Designing a minibinder against an AsnC family protein

The starting design is an 83-residue minibinder that lays its first strand alongside a strand of the target, an AsnC family protein from Epibacterium ulvae.

Target sequence: MGCLPITVFVRVTLQGQTADVAGLFENEVRNIPEVLECYVMTGAADYLLRVVASDLKDYERFVRQRIHKIGCINSIDTSFVYGVVKQAHVFPKLGA

Starting design: RRVRGLTQHFDFSGGPDYTLTLTAFDRDGREVFSEAVTVTEDDDDPVARLITTERDANGVVTVRFRDDAGEEYEIALPPVPPR

Predicted starting complex, target first:
């Protein structure tokens, strides 16, 4: 296998909130292998993505070439994973 | 100086060029570094104007950056195993 990548969590805000803009972004993201997860959020950002990259240069290029080119992005805020405390692989039983 | 948080903000709202801002935080959540560059279509590696990086044999990426006062900062980003 190759080297393990760094992981980033990406908060995306779109230029507008129309169904057309959201559909454009979502359809493009489905085809981007570096995006491992994409969630529609109820908070300040429209989407939260989990993205992998080789380094910060690769990540900036990825944002410019794959995400920004969708044409509907207002801003992106990225947090880099600094450490892993826990990763669960099986859902626990929740509730009673 | 080792920091505990690193964020990158891309502001695409202002036209064909965009602003890339790097911000770092200490262990108390206090912002201790913030620098921005304007990125144009012709830029090959705009991140290199803000940081240098190196990767060790274990896959850990160390990010280093310096403010206008000459203070140096660093953070180590470990690889994250697949789920």
């Amino acid at each position: 296998m190759g080297c393990l990548p760094i992981t980033v969590f990406v908060r995306v805000t779109l230029q507008g909130q129309t169904a057309d803009v959201a559909g454009l972004f979502e359809n493009e993201v489905r085809n981007i292998p570096e995006v491992l997860e994409c969630y529609v959020m109820t908070g300040a950002a429209d989407y939260l993505l989990r993205v992998v990259a080789s380094d910060l240069k690769d990540y900036e290029r990825f944002v410019r070439q794959r995400i920004h080119k969708i044409g509907c992005i207002n801003s992106i805020d990225t947090s880099f994973v600094y450490g892993v405390v826990k990763q669960a692989h099986v859902f626990p039983k929740l509730g009673a | 100086r080792r920091v505990r948080g690193l964020t990158q903000h891309f502001d695409f709202s202002g036209g064909p060029d965009y602003t890339l801002t790097l911000t770092a935080f200490d262990r108390d959540g206090r912002e201790v570094f913030s620098e921005a560059v304007t990125v144009t279509e012709d830029d090959d590696d705009p991140v290199a104007r803000l940081i240098t990086t190196e990767r060790d044999a274990n896959g850990v990426v160390t990010v280093r950056f310096r403010d206008d006062a000459g203070e140096e900062y660093e953070i180590a980003l470990p690889p994250v195993p697949p789920r």

Binder residues Q8, F10, F12 and S13 make backbone hydrogen bonds with target T78, I76 and N74. The two phenylalanines also reach a target helix around V63, while the binder's short helix rests on target L56 and E60. The binder's later strands cover target I6, F80 and Y82. Every structure and binding outcome here is computed rather than measured. Each step edits the baseline, the best design so far.

1. I75->V is predicted to weaken binding. In the binder's sixth strand, isoleucine packs against target Y82, whereas valine, one carbon smaller, only grazes it. Other contacts shift too, but poorer coverage of this aromatic ring is a likely cause.

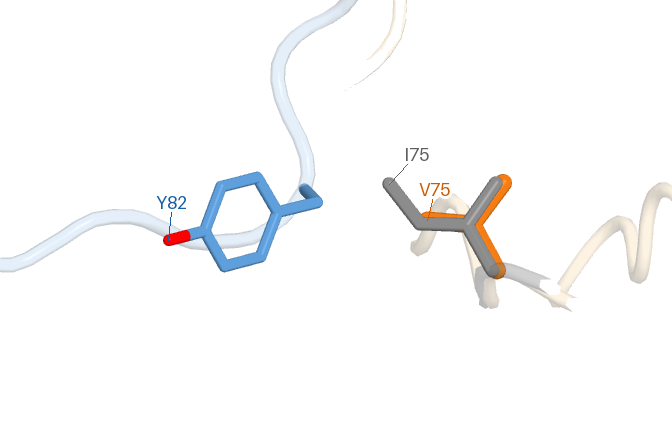
I75->V beside target Y82, with the old side chain gray, the new one orange and target residues blue. Throughout, dashed lines are the polar contacts of just the one model drawn; some don't hold up in repeat predictions, and the text doesn't count them.

2. L77->A is predicted to destabilize the complex severely. Leucine, in the same strand, spans target I6 and F80. Alanine touches F80 and Y82 but cannot reach I6, and binder P78 loses its contact with Y82. The small side chain probably leaves a hydrophobic gap.

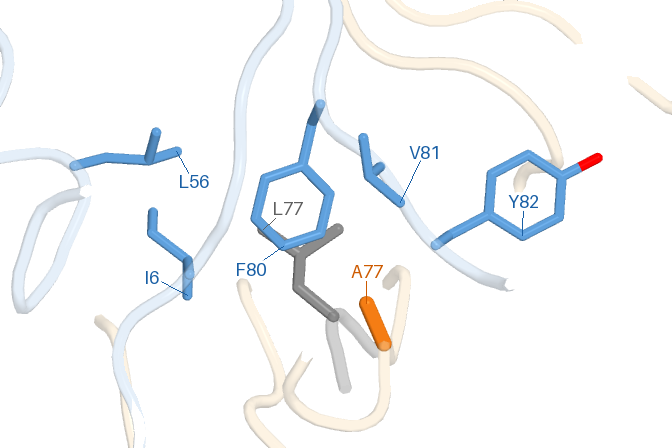
L77->A with target I6, L56, F80, V81 and Y82.

3. F10->Y leaves predicted binding about the same. Either ring in this first-strand position packs against target Y59, E60, V63 and I76, and the backbone bond to I76 persists. The site seems to accommodate the hydroxyl without rewarding it.

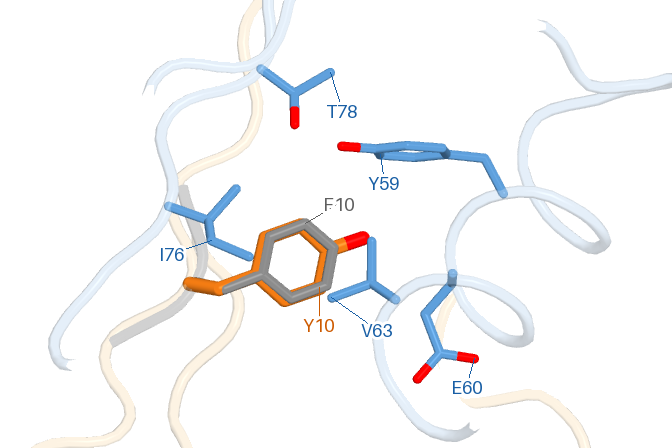
F10->Y with target Y59, E60, V63, I76 and T78.

4. V3->T has no clear effect on predicted binding. Valine, in the binder's opening loop, merely brushes target Y82, and the more polar threonine makes no consistent contact. A few contacts form elsewhere, without evident benefit.

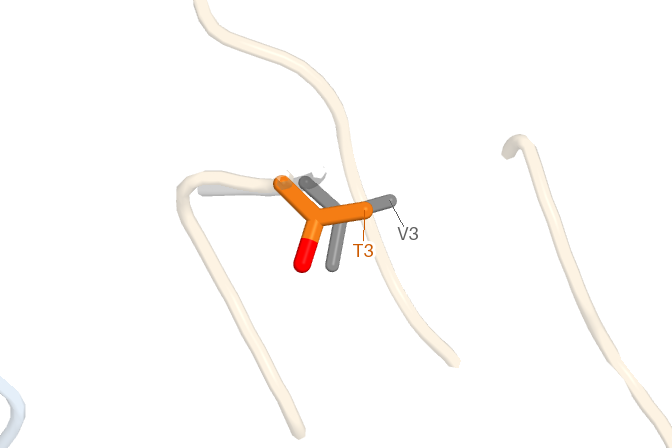
V3->T, with no target residue near enough to draw.

5. With P79->W, the binder is expected to be about as strong as the baseline. Proline in the binder's tail touches target L4, and tryptophan reaches P5 as well. However, binder V80 loses its backbone bond to P5, which may offset the added packing.

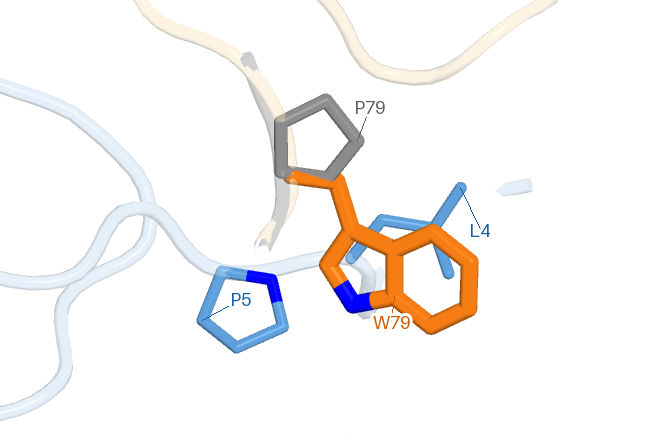
P79->W with target L4 and P5.

6. A76->F makes little difference to the predicted stability of the complex. Both residues hardly meet target Y82. Side chains alternate faces along a strand, so this one, between binder I75 and L77, probably points away from the target.

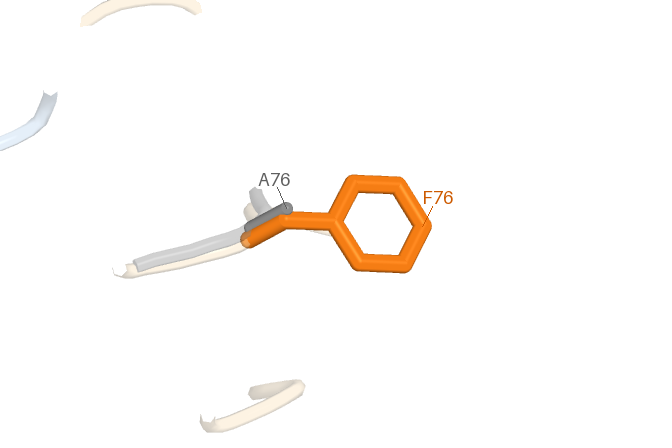
A76->F, with no target residue within drawing range.

7. Q8->R gives a poorer predicted binder. Arginine retains this first-strand position's backbone bond to target T78 and its packing on F80, and adds a salt bridge to E60. Meanwhile binder Y18 and P46 lose their contacts with E60, and binder D43 loses its backbone bond to target R64. The new charge pair seems to displace more than it supplies.

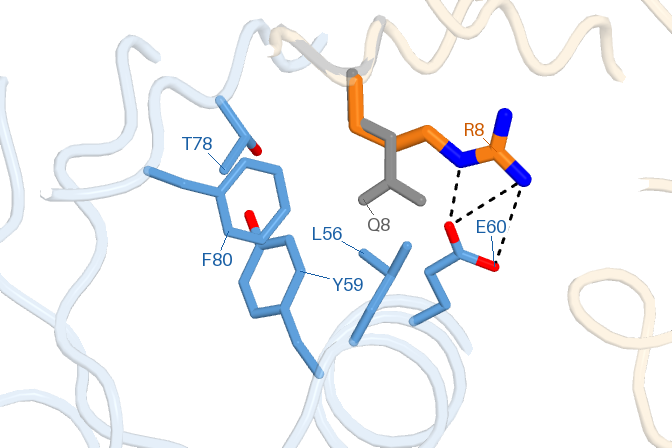
Q8->R with target L56, Y59, E60, T78 and F80.

8. R83->K leaves the predicted affinity essentially unchanged. The binder's terminal arginine forms a salt bridge with target E37 and touches H89, but also lies against the like-charged R50. Lysine keeps only the H89 contact, so an attraction and a repulsion may disappear together.

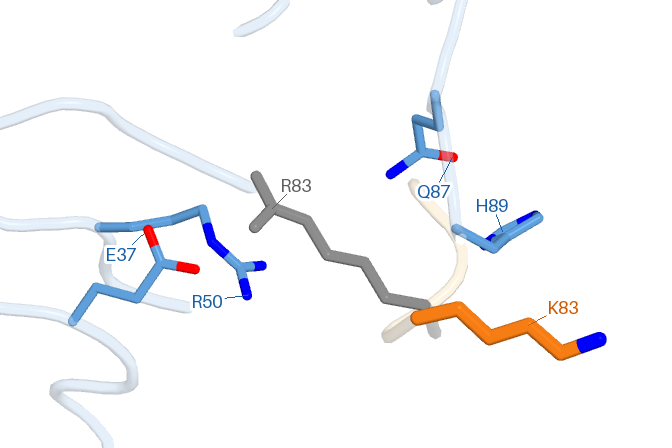
R83->K with target E37, R50, Q87 and H89.

9. S13->T is predicted to bind about as tightly as the baseline. In the loop after the binder's first strand, serine's backbone bond to target N74 gives way to threonine packing against that residue. Binder D43 also loses its bond to target R64. Neither bond appears essential.

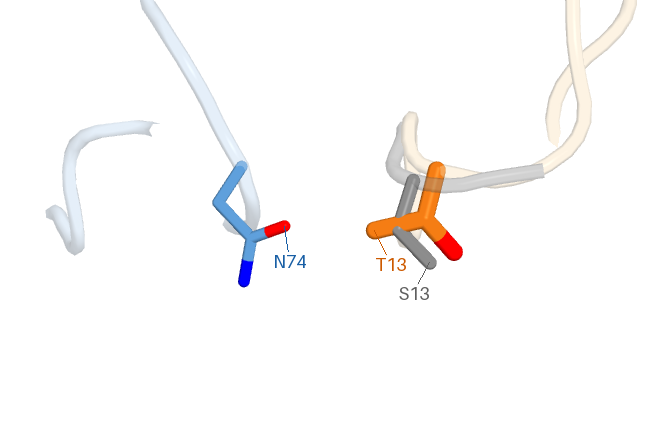
S13->T beside target N74.

10. I51->V is predicted to stabilize the complex, and this design becomes the baseline. Isoleucine in this binder loop presses on target L56, while valine scarcely touches it. Elsewhere, binder L6 gains a backbone bond to target F80, binder D44 a salt bridge to target R61, and binder V47 a contact with target K57. Less bulk may let the neighbouring surfaces settle together.

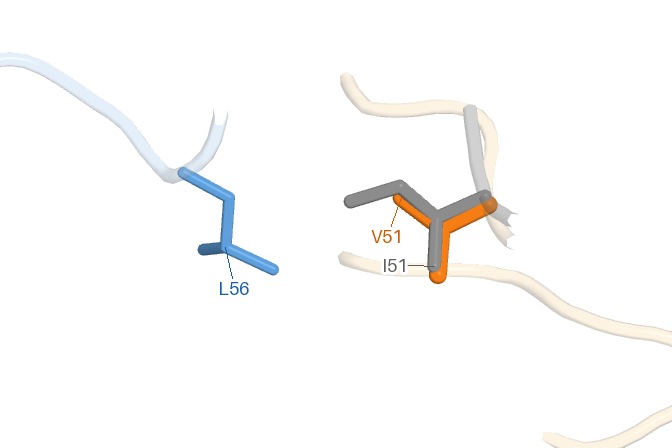
I51->V beside target L56.

11. S13->R produces no appreciable change in predicted binding. Like threonine, arginine packs against target N74 in place of the backbone bond, suggesting a tolerant position. The bond from binder L6 to target F80 also disappears, so that bond alone is unlikely to explain step 10.

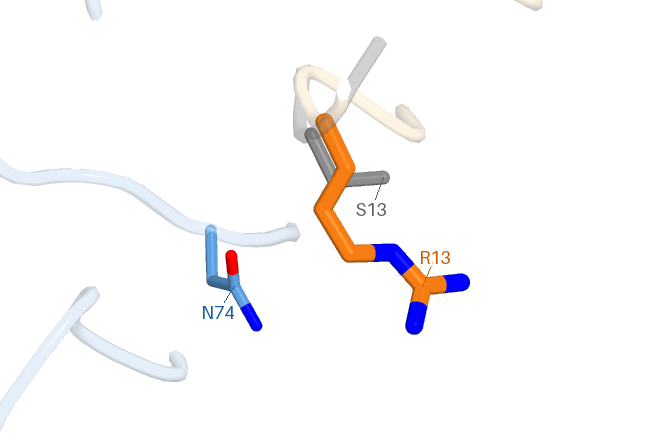
S13->R beside target N74.

12. V51->W is expected to make a weaker binder. Tryptophan restores packing on target L56, but binder L6, D43 and D44 lose their bonds to target F80, R64 and R61, respectively. Valine outperforms both larger residues in the predictions, which suggests that bulk here holds the partners apart.

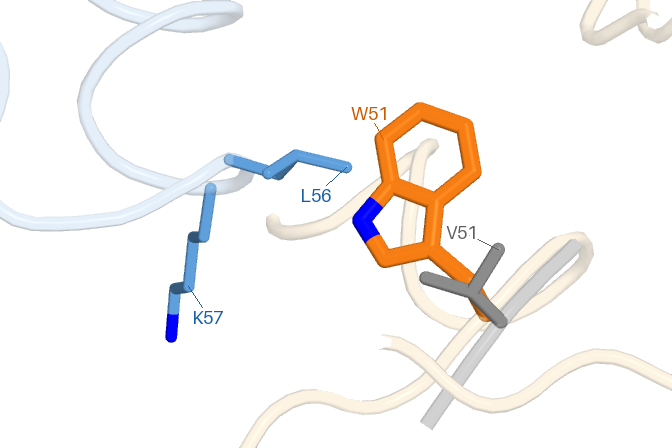
V51->W with target L56 and K57.

13. V61->L is predicted to strengthen binding and joins V51 in the baseline. Valine in the binder's fifth strand contacts target I6, and leucine extends to D55 as well, probably filling the space better. The tail also shifts: binder V80 trades target T7, V81 and V84 for P5, while binder P81 picks up V84.

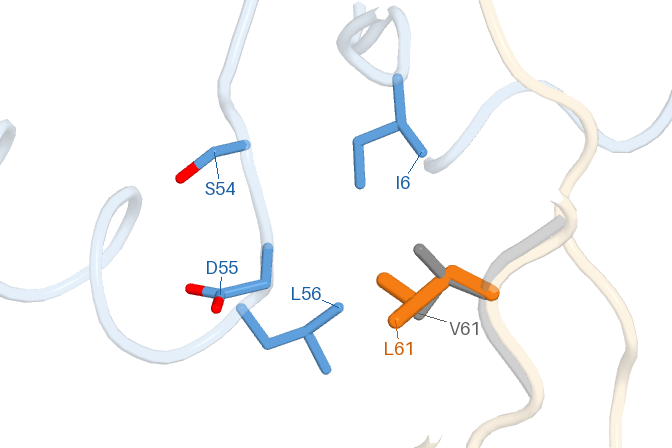
V61->L with target I6, S54, D55 and L56.

14. L20->R is predicted to bind far more weakly. Leucine in the binder's second strand has little contact with target E60, whereas arginine forms a salt bridge to it. Binder Q8 and H9 gain hydrogen bonds too, but binder Y18 and P46 lose E60, as in step 7. Placing a charge where leucine may support the binder's core could add to the cost.

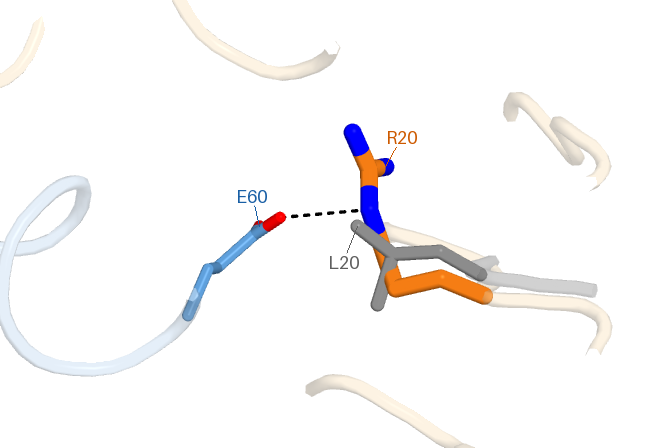
L20->R beside target E60.

15. L61->H is predicted to destabilize the complex. Histidine still packs on target I6 and D55 and adds a hydrogen bond to the backbone of S54. However, binder R55 loses its bonds to the backbones of target L4 and S54, and binder L77 loses target I6. The site seems to prefer leucine's nonpolar reach to either a shorter chain or a polar ring.

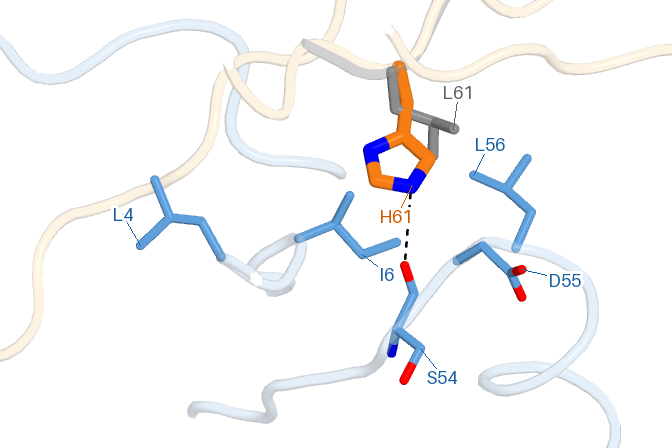
L61->H with target L4, I6, S54, D55 and L56.

16. R4->Y yields a poorer predicted binder. Both side chains, at the start of the binder's first strand, pack against target Y82, so the local contacts do not explain the result. Farther away, the tail rearranges and binder R83 approaches the like-charged target R50, which may contribute.

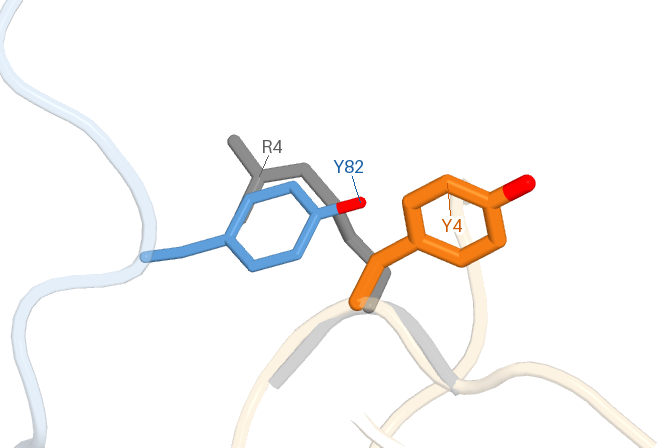
R4->Y beside target Y82.

17. F12->Y is predicted to weaken binding. Tyrosine in this binder loop keeps target H68, I73, N74 and I76 but loses V63, and neighbouring binder S13 loses its backbone bond to N74. Since steps 9 and 11 tolerate losing that bond, the likelier cause is a hydroxyl that fits poorly in this largely hydrophobic pocket.

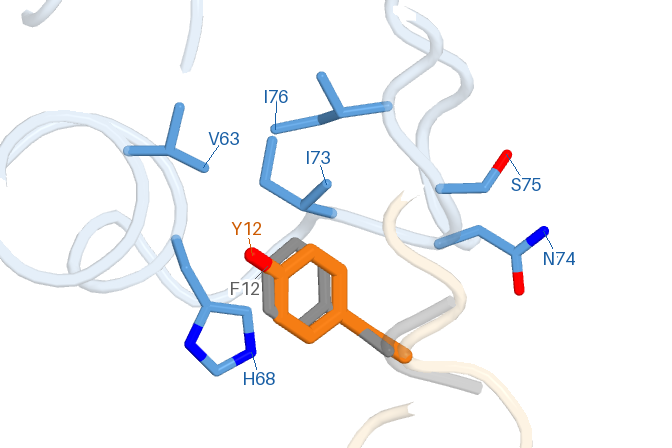
F12->Y with target V63, H68, I73, N74, S75 and I76.

The best design overall comes from step 13 and carries I51->V/V61->L. It is predicted to bind much more tightly than the starting design, and its interface is modelled with confidence.

Final design: RRVRGLTQHFDFSGGPDYTLTLTAFDRDGREVFSEAVTVTEDDDDPVARLVTTERDANGVLTVRFRDDAGEEYEIALPPVPPR

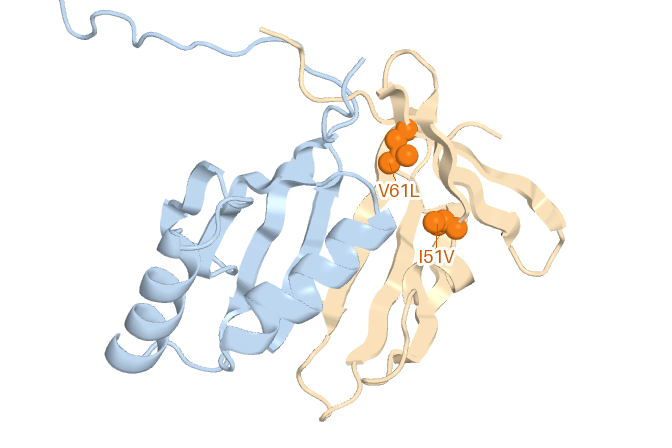
The whole final complex, with the target pale blue, the binder pale orange and the side chains that differ from the start as orange spheres.

The predictions favor a binder that pairs its backbone with the target strand from N74 to F80 and covers the hydrophobic surfaces on either side. On one side, binder position 10 accepts phenylalanine or tyrosine, while position 12 prefers phenylalanine against target V63 and I76. On the other, leucines at binder positions 61 and 77 cover target I6, with L77 also reaching F80. Target Y82 is best served by keeping binder I75 and R4. Near target L56, binder position 51 does best with the compact valine. Binder positions 3, 13, 76, 79 and 83 tolerate the substitutions tried.

The predictions argue against shortening binder I75 or L77, adding bulk at position 51, or putting polar rings at positions 12 and 61. They also disfavor arginine at binder positions 8 and 20, where a salt bridge to target E60 comes at the expense of the contacts that binder Y18 and P46 already make with it.